Engineer: A phenylalanine is the lone aromatic residue at this site on an LRAT domain-containing protein from Shewanella, and our binder is a helical miniprotein of 76 residues.

Target: MNNNLKPGSLLFRSKGIVEHVGVYLGGDRVIHSSPETGVKVVLIKEFCKGKAIKVQNVEDLDVETLSTRIETIFAGSTEYCLTSRNCQHIANYLIHGTPVSPQLRWALLGGVLGSLFATYRGSNSMLYLAGGALLGCLVYSGSLKYDLLLNENEIGSAIL

Starting binder: DPLYEAIAEFVLIFQAKDDDEEYEERYKKFREVYRDILKYYEEKGDKPRISSLRRLMRHARRAYREFRRRVRRRNA

Computed backbone of the complex, before any changes:
């Protein structure tokens, strides 16, 4: 089985109940957007933070398209924004051309449904909103299919 | 695939957009990496990779010219 990471692959690291995503660029480099730094190229070890990573391979990344998308990202704001420039918005834009966050969409749907349920029961809508959003995130995380799982000690061989 | 090492260096140029000295240093480094990787693919005869690398260089060069125009406007 070939455990080598392909450049352009999506890398996922669990961050509690949410998934943090970046795009593998080759060598030991990953581009991602984080609340601490916004859009930045980091070492894959820094991206992993001692945790396992989950990989989705992406076929044939066109250099011209990728270069243009990189230029577009850095022409605008690179600051992290939960609703418009979170890690999934950036990764999805780079790979698929659409700056969307499926995780946020599932969390919003769950929160709305939770809030409606609280209204039906006459309960505290904020608690049900939060619980629904958490469940939405869990549904998203459970729906993901990965091509490869790499523990921290496997990363060195996977990037060779 | 060394091409993606060139892409990573390309991104690092734009990451330096707010620091003129760093931008110059990153562009210079990218050119060095470009030359080394171009030589590698020329020795292998990999025409598609050579073409991709030259397109990447054209993008970097255009962006560098725009960077230099911005620097001149700030200093005028």
């Amino acid at each position: 089985m070939n455990n080598n990471l392909k450049p352009g692959s999506l890398l996922f690291r669990s961050k509690g109940i949410v998934e943090h995503v970046g795009v593998y660029l080759g060598g030991d480099r990953v581009i991602h957007s984080s609340p601490e730094t916004g859009v930045k190229v980091v070492l894959i070890k820094e991206f992993c933070k001692g945790k396992a990573i989950k990989v989705q391979n992406v076929e044939d990344l066109d250099v011209e398209t990728l270069s243009t998308r990189i230029e577009t990202i850095f022409a605008g704001s690179t600051e992290y924004c939960l609703t418009s420039r979170n890690c999934q918005h950036i990764a999805n834009y780079l790979i698929h051309g659409t700056p969307v966050s499926p995780q946020l969409r599932w969390a919003l749907l769950g929160g709305v449904l939770g809030s409606l349920f609280a209204t039906y029961r006459g309960s505290n809508s904020m608690l049900y909103l939060a619980g629904g959003a958490l469940l939405g995130c869990l549904v998203y995380s459970g729906s993901l299919k990965y091509d490869l799982l790499l523990n921290e000690n496997e990363i060195g061989s996977a990037i060779l | 695939d060394p091409l993606y090492e060139a892409i990573a260096e390309f991104v690092l140029i734009f990451q330096a957009k707010d620091d003129d000295e760093e931008y110059e240093e990153r562009y210079k480094k990218f050119r060095e990496v470009y030359r080394d990787i171009l030589k590698y693919y020329e020795e292998k005869g990999d025409k598609p990779r050579i073409s991709s690398l030259r397109r990447l260089m054209r993008h970097a060069r255009r962006a560098y010219r725009e960077f230099r125009r911005r620097v001149r406007r700030r200093n005028a």

What surrounds that phenylalanine?

Analyst: The target's Phe74 shares a helical stretch with Val63, Glu64, Ser67 and Glu71, beside strands carrying Leu25, Arg29 and Val41. Binder helices 1 and 3 face this surface. All structures and binding effects here are computed estimates, with no experiment behind them. Each trial mutates the binder and is compared with the parent sequence, the leading design at that point.

Engineer: What do Glu5Gln in helix 1 and Ile37Leu in helix 2 do? Neither original residue has a stable target contact.

Analyst: The predicted effect is about neutral, so the parent stays. Gln5 only grazes the target's Leu25, Leu37 makes no lasting contact, and the binder's Glu9 loses its salt bridge to the target's Arg29.

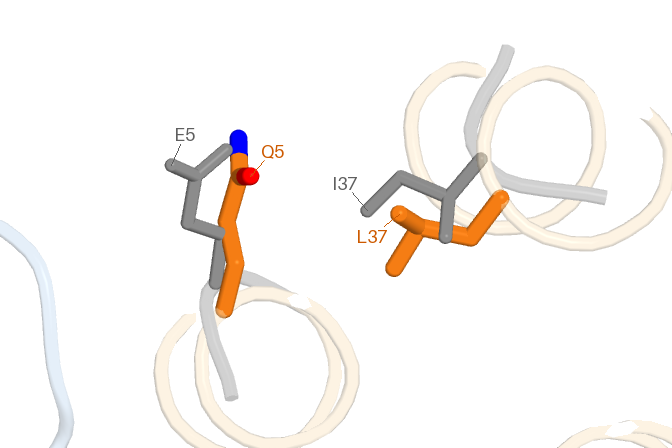
Glu5Gln and Ile37Leu, with no target residue near enough to draw; close-ups show old side chains in gray, new ones in orange and target residues in blue. Throughout, dashed lines are the polar contacts of just the one model drawn; only those that persist from model to model count as bonds in the text.

Engineer: And Ser52Asp with Leu56Phe, in helix 3? Both original residues rest against the target's Val63.

Analyst: The variant ranks about level, and the parent is unchanged. Both replacements still meet Val63, and Phe56 also reaches the target's Ser67, with no evident net benefit.

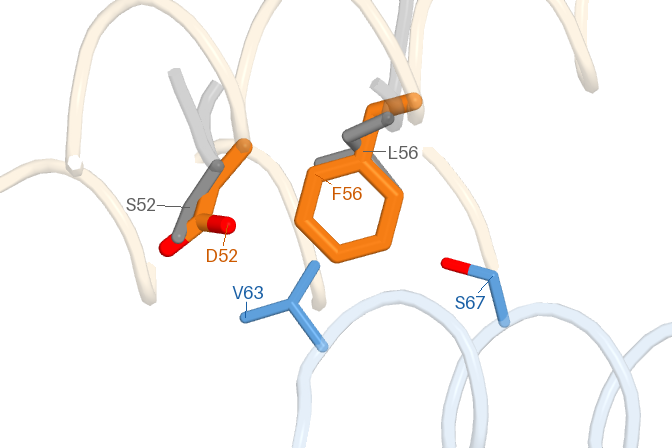
Leu56Phe and Ser52Asp beside target Val63 and Ser67.

Engineer: How about Asp1Ser, Ala8Ile and Pro48Gly? Only Ala8, in helix 1, touches the target, at Leu25 and Arg29.

Analyst: This is superior by the score, and all three mutations carry forward. Ile8 keeps the same partners, while Ser1 and Gly48 stay clear of the target. The larger side chain may cover Leu25 and the aliphatic stem of Arg29 more fully, though its contribution isn't isolated.

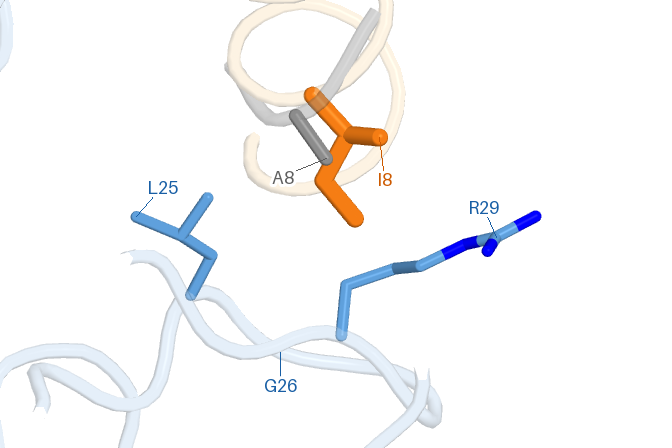
Ala8Ile near target Leu25, Gly26 and Arg29.

Engineer: What about Ile8Phe, Phe10His and His59Tyr? In helix 1, Phe10 meets the target's Ser67 and Ile70; in helix 3, His59 hydrogen bonds to its Glu64 and Glu71.

Analyst: That ranks far lower, and no reliable binding arrangement emerges. Crowding at position 8, added polarity at 10 or disrupted hydrogen bonds at 59 could each contribute.

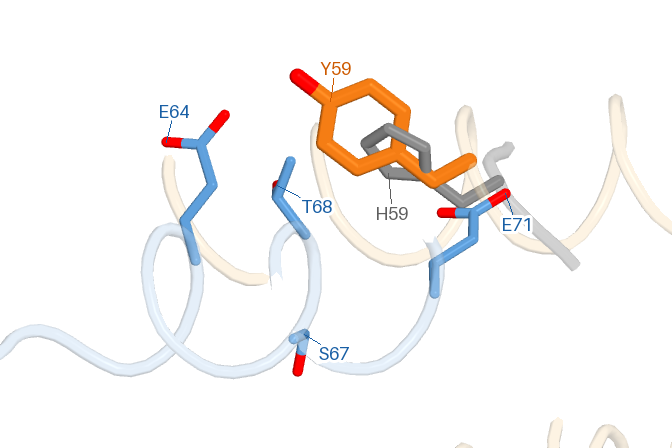
His59Tyr with target Glu64, Ser67, Thr68 and Glu71.

Engineer: Ile8His with Phe14Tyr? Ile8 covers the target's Leu25 and Arg29, and Phe14, along the same helix, lies against its Glu71 and Phe74.

Analyst: The predicted effect is strongly negative, with the binder's placement uncertain. Both mutations bring polar groups into largely nonpolar contacts, which may be costly without hydrogen-bond partners.

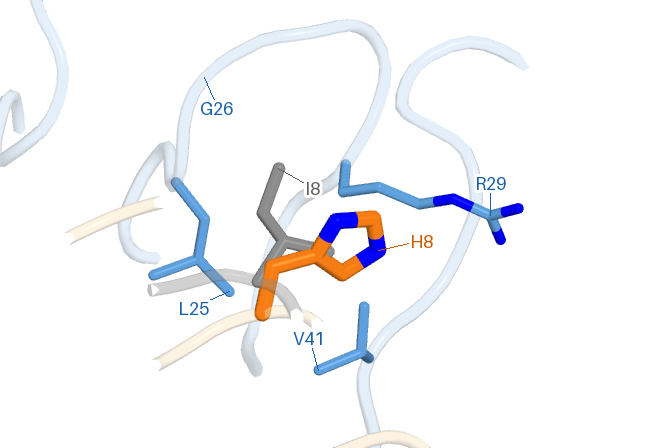
Ile8His near target Leu25, Gly26, Arg29 and Val41.

Engineer: Take Ile8Val and Leu56Phe. Ile8 has those same partners, while Leu56 now just brushes the target's Ser67.

Analyst: The pair ranks higher and joins the parent sequence. Val8 keeps Leu25 and Arg29, and Phe56 lies across the target's Ser67 and Glu71. The binder shifts, bringing its Tyr4 against the target's Pro7, Leu25 and Val63. The ring may fill space that leucine leaves open, but Leu56Phe with Ser52Asp is neutral, so context seems to matter.

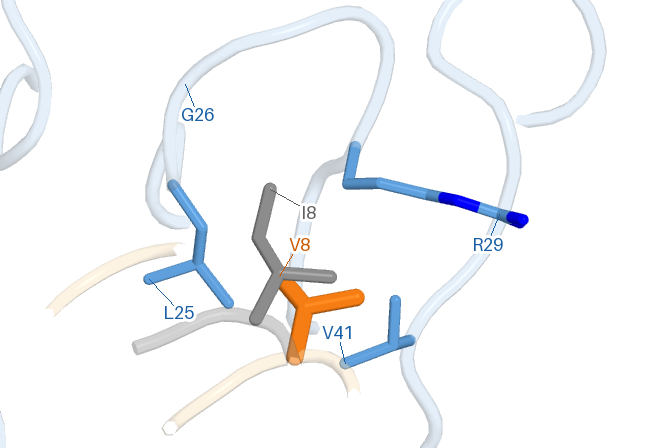
Ile8Val near target Leu25, Gly26, Arg29 and Val41.

Engineer: What happens with Ile7Met and Phe56Tyr? Ile7, in helix 1, contacts the target's Ser67 and Ile70, and Phe56 its Ser67 and Glu71.

Analyst: The result is far inferior by the score. Met7 spreads over the target's Leu25, Val63, Leu66 and Ser67 but leaves Ile70, and Tyr56 loses Glu71. A flexible methionine or an added hydroxyl may fit less snugly, despite the wider reach at position 7.

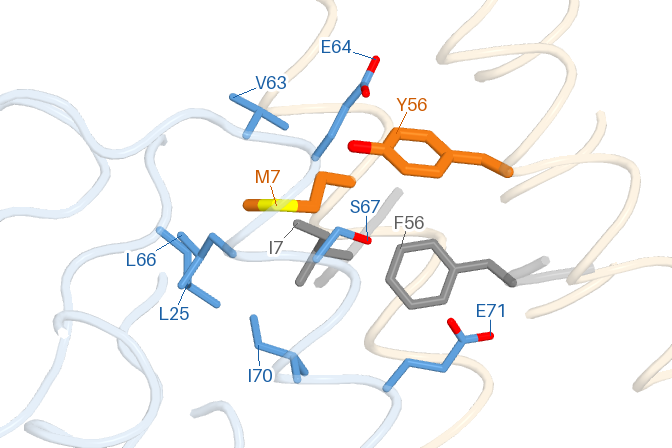
Ile7Met and Phe56Tyr among target Leu25, Val63, Leu66, Ser67, Ile70 and Glu71.

Engineer: Leu3Arg and Tyr4Ala, early in helix 1? Leu3 touches the target's Val63. Tyr4 lies against its Pro7, Leu25, Val63 and Leu66, and hydrogen bonds to the Pro7 backbone.

Analyst: They rank much lower, without a dependable model of the complex. Removing the ring and placing a charge beside it probably strips this hydrophobic patch of its cover.

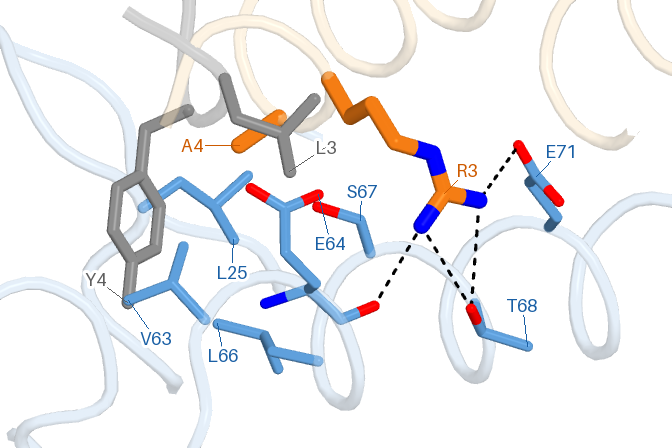
Tyr4Ala and Leu3Arg near target Leu25, Val63, Glu64 and Leu66.

Engineer: How do Val8Ala, Ser52Ala and Phe56Leu fare? Val8 meets the target's Leu25 and Arg29, Ser52 now hydrogen bonds to its Ser67, and Phe56 covers Ser67 and Glu71.

Analyst: The predicted effect is large and negative. The binder moves, Ala8 keeps only Leu25, and Ala52 and Leu56 settle against the target's Val63. All three side chains shrink, so lost packing and the missing hydrogen bond are plausible causes.

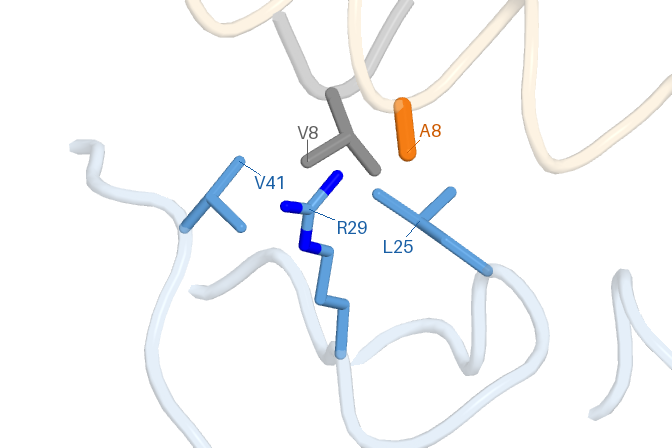
Val8Ala with target Leu25, Arg29 and Val41.

Engineer: And Leu3Phe, Phe56Tyr and His59Phe? Leu3 sits by the target's Val63, Phe56 by Ser67 and Glu71, and His59 now by Glu71, Phe74 and Ala75.

Analyst: This variant falls far lower in the ranking and finds no convincing placement. Tyr56 recurs in a failing combination, which casts suspicion on its hydroxyl, but bulk at 3 or lost polarity at 59 could also matter.

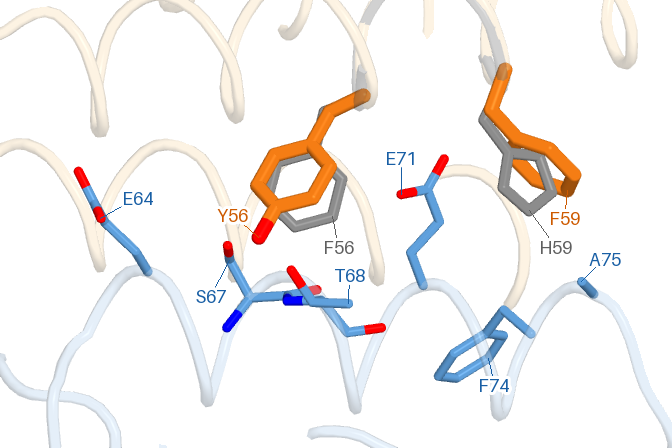
Phe56Tyr and His59Phe, overlaid on the parent's pose, near target Ser67, Glu71, Phe74 and Ala75.

Engineer: Consider Val8Trp, Arg55Ser and His59Ile. Val8 and His59 have the contacts just described, and Arg55, in helix 3, hydrogen bonds to the target's Thr68 and pairs with its Glu71.

Analyst: It is markedly inferior by the score. Trp8 extends to the target's Gly26 and Val41, but Ser55 trades the salt bridge for a hydrogen bond to Glu71, and Ile59 loses Phe74 and Ala75. Those losses may outweigh the added surface, or tryptophan may simply be too big.

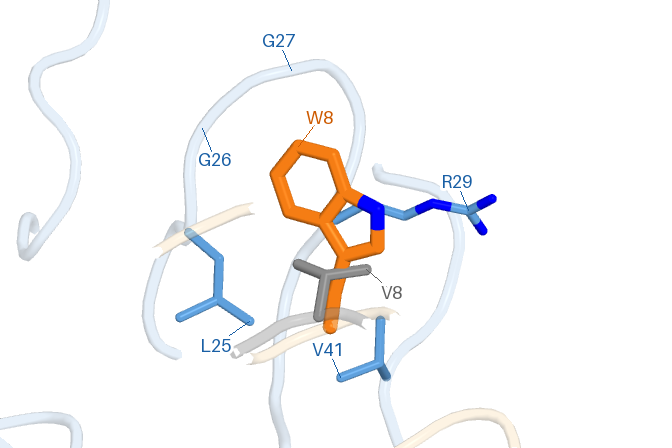
Val8Trp among target Leu25, Gly26, Gly27, Arg29 and Val41.

Engineer: Leu12Ile with Arg49Glu? Leu12, in helix 1, skims the target's Arg29 and Val41. Arg49, in helix 3, lies against its Val63 and Glu64, with a backbone hydrogen bond to the latter.

Analyst: The pair ranks far lower, and its docking is unresolved. Charge reversal beside Glu64 is the likelier problem, especially with the binder's Asp46 already near that acid, though Ile12 isn't cleared.

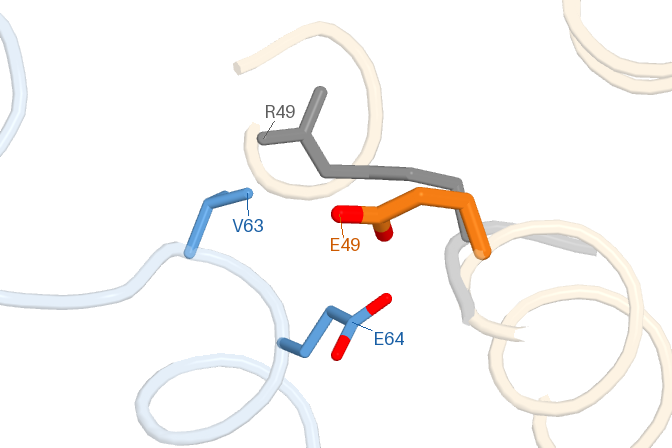
Arg49Glu, overlaid on the parent's pose, beside target Val63 and Glu64.

Engineer: What of Gln15Tyr, Arg49Gln and Phe56Asn? Gln15, in helix 1, contacts the target's Lys40 and Val41 and hydrogen bonds to the Val41 backbone. Arg49 meets Val63 and Glu64; Phe56 meets Ser67 and Glu71.

Analyst: The predicted effect is heavily negative, leaving no trustworthy pose. A hydrogen-bonding amide, a positive charge and an aromatic contact are replaced together, and any of these losses could be responsible.

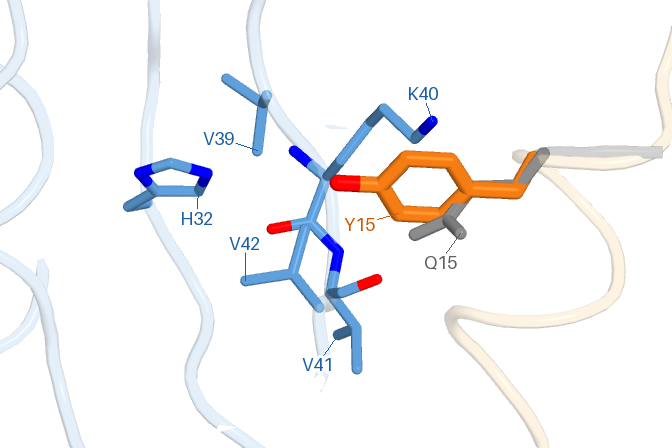
Gln15Tyr, overlaid on the parent's pose, near target His32, Lys40 and Val41.

Engineer: Val8Ile and Glu25Arg? Val8 touches the target's Leu25 and Arg29, while the binder's own Glu25, in helix 2, has no persistent target contact.

Analyst: The variant is superior by the score and becomes the parent sequence. Ile8 keeps the same partners and Arg25 gains none, so the contacts don't explain the gain. With valine and isoleucine each appearing in an improvement, the supportable inference is that a branched aliphatic residue suits position 8.

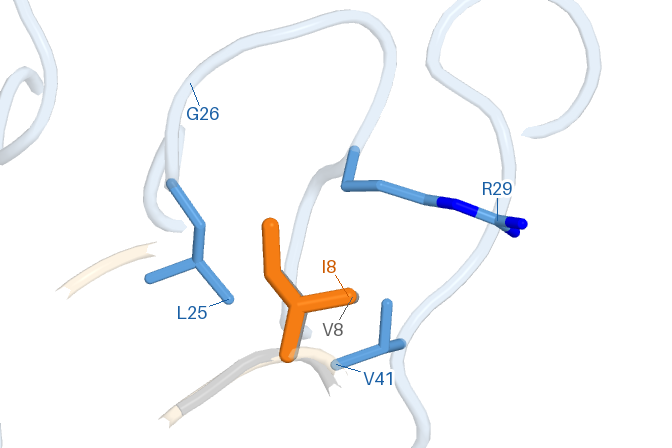
Val8Ile near target Leu25, Gly26, Arg29 and Val41.

Engineer: How about Leu12Glu, Lys17Leu and Tyr23Phe? Leu12 lightly touches the target's Arg29 and Val41. Lys17, in the loop after helix 1, and Tyr23, in helix 2, have no regular target partners.

Analyst: They rank much lower, and the complex cannot be modeled with confidence. The parent's contacts offer little explanation.

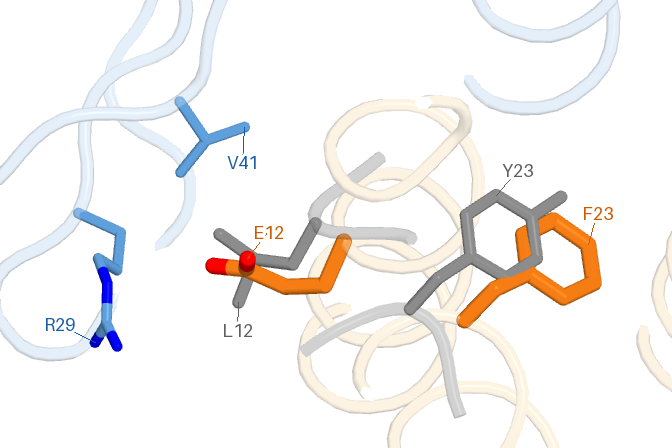
Leu12Glu and Tyr23Phe, with target Arg29 and Val41.

Engineer: And Leu12Glu with Lys17Leu alone, from that same parent?

Analyst: Again the predicted effect is strongly negative, with no credible placement. The drop therefore doesn't require Tyr23Phe, but these two mutations remain entangled.

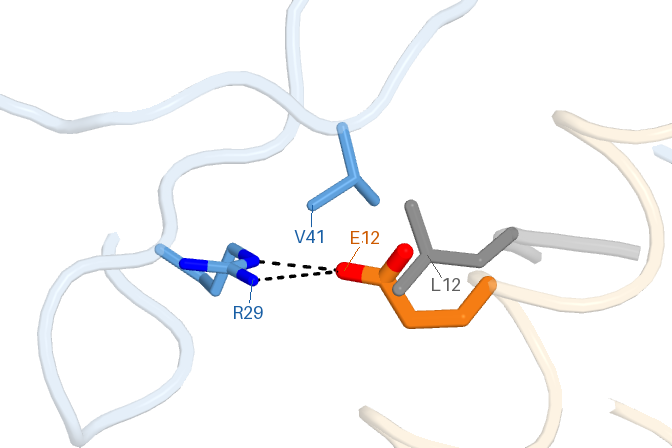
Leu12Glu beside target Arg29 and Val41.

Engineer: What about Leu12Glu with Glu5Gln? Leu12 still skims the target's Arg29 and Val41, and Glu5 has no lasting contact.

Analyst: This ranks higher, and both mutations are kept. Glu12 forms a salt bridge with Arg29, Gln5 remains free, and the binder's His59 gains a hydrogen bond to the target's Phe74 backbone. The charge pair plausibly helps. Since Glu12 is tolerated here, Lys17Leu becomes the main suspect in the preceding two trials, perhaps by disturbing the loop, although Glu12 might instead depend on Gln5.

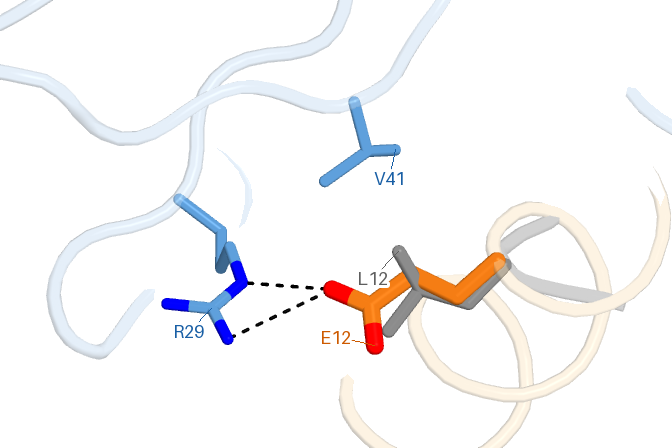
Leu12Glu with target Arg29 and Val41.

Engineer: Glu12Asp and Phe14Trp? Glu12 pairs with the target's Arg29, and Phe14 rests against its Phe74.

Analyst: That is far inferior by the score, and the binding geometry is uncertain. Aspartate keeps the charge but may be too short to reach, while tryptophan may be too bulky beside Phe74.

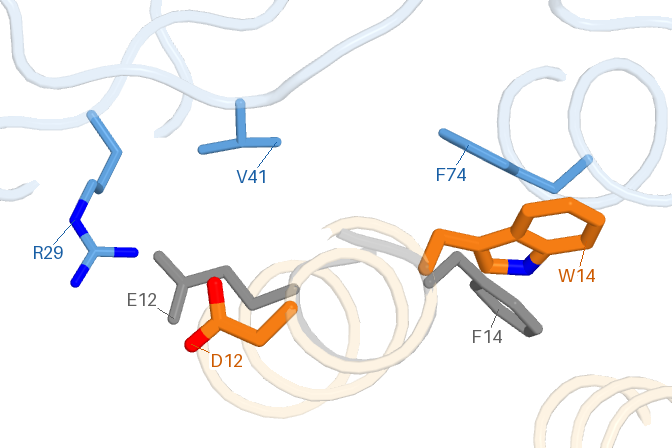
Phe14Trp and Glu12Asp with target Arg29, Val41 and Phe74.

Engineer: And Tyr4Phe, Phe14Trp and Ser52Thr? Tyr4 covers the target's Pro7, Leu25, Val63 and Leu66, Phe14 meets Phe74, and Ser52 hydrogen bonds to Ser67.

Analyst: The combination ranks far lower. Phe4 loses Leu25, Thr52 switches its hydrogen bond to the target's Glu64, and the binder's Ile7 loses Leu25 and Leu66. Trp14 still touches Phe74, but it appears in both of these failures and may be displacing helix 1.

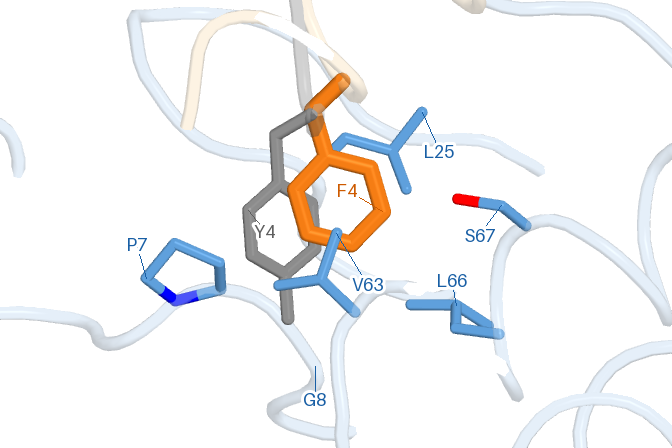
Tyr4Phe among target Pro7, Leu25, Val63 and Leu66.

Engineer: Which design leads overall?

Analyst: The one carrying Asp1Ser, Glu5Gln, Ala8Ile, Leu12Glu, Glu25Arg, Pro48Gly and Leu56Phe. It ranks far higher than the start, with a confidently predicted interface.

Final binder: SPLYQAIIEFVEIFQAKDDDEEYERRYKKFREVYRDILKYYEEKGDKGRISSLRRFMRHARRAYREFRRRVRRRNA

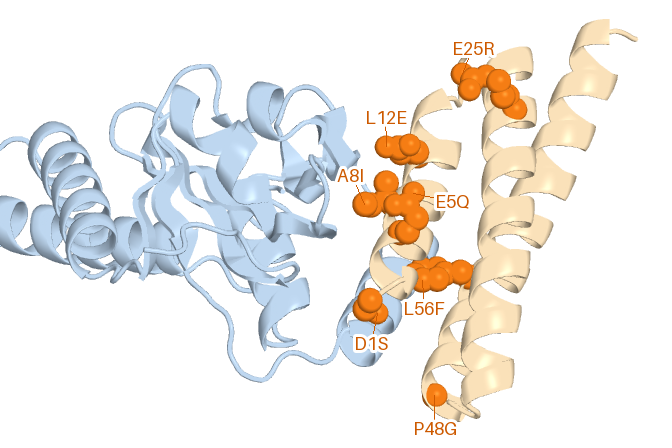
The final complex, with the target pale blue, the binder pale orange and side chains that differ from the start as orange spheres.

Engineer: So what does this target want from a binder?

Analyst: The predictions favor a largely hydrophobic helix 1. Binder Leu3, Tyr4 and Ile7 cover the target's patch around Leu25, Val63 and Leu66, with isoleucine or valine at 8 against Leu25 and Arg29. Binder Phe10, Val11 and Phe14 gather around the target's Phe74. Alongside them, Glu12 pairs with the target's Arg29, and Gln15 hydrogen bonds to its Val41 backbone.

On helix 3, they favor phenylalanine at 56 amid polar and basic residues. Binder Arg49 lies by the target's Glu64, Ser52 hydrogen bonds to its Ser67, and Arg55, His59 and Arg62 engage its Glu71.

They disfavor combinations with rings at 8, tyrosine or tryptophan at 14, tyrosine at 56, an acid at 49 or leucine at 17, and those replacing Tyr4 or His59. Because mutations come in groups, each warning is an inference. The modeled site appears to want closely fitting hydrophobic side chains bordered by complementary charges, with little tolerance for extra bulk.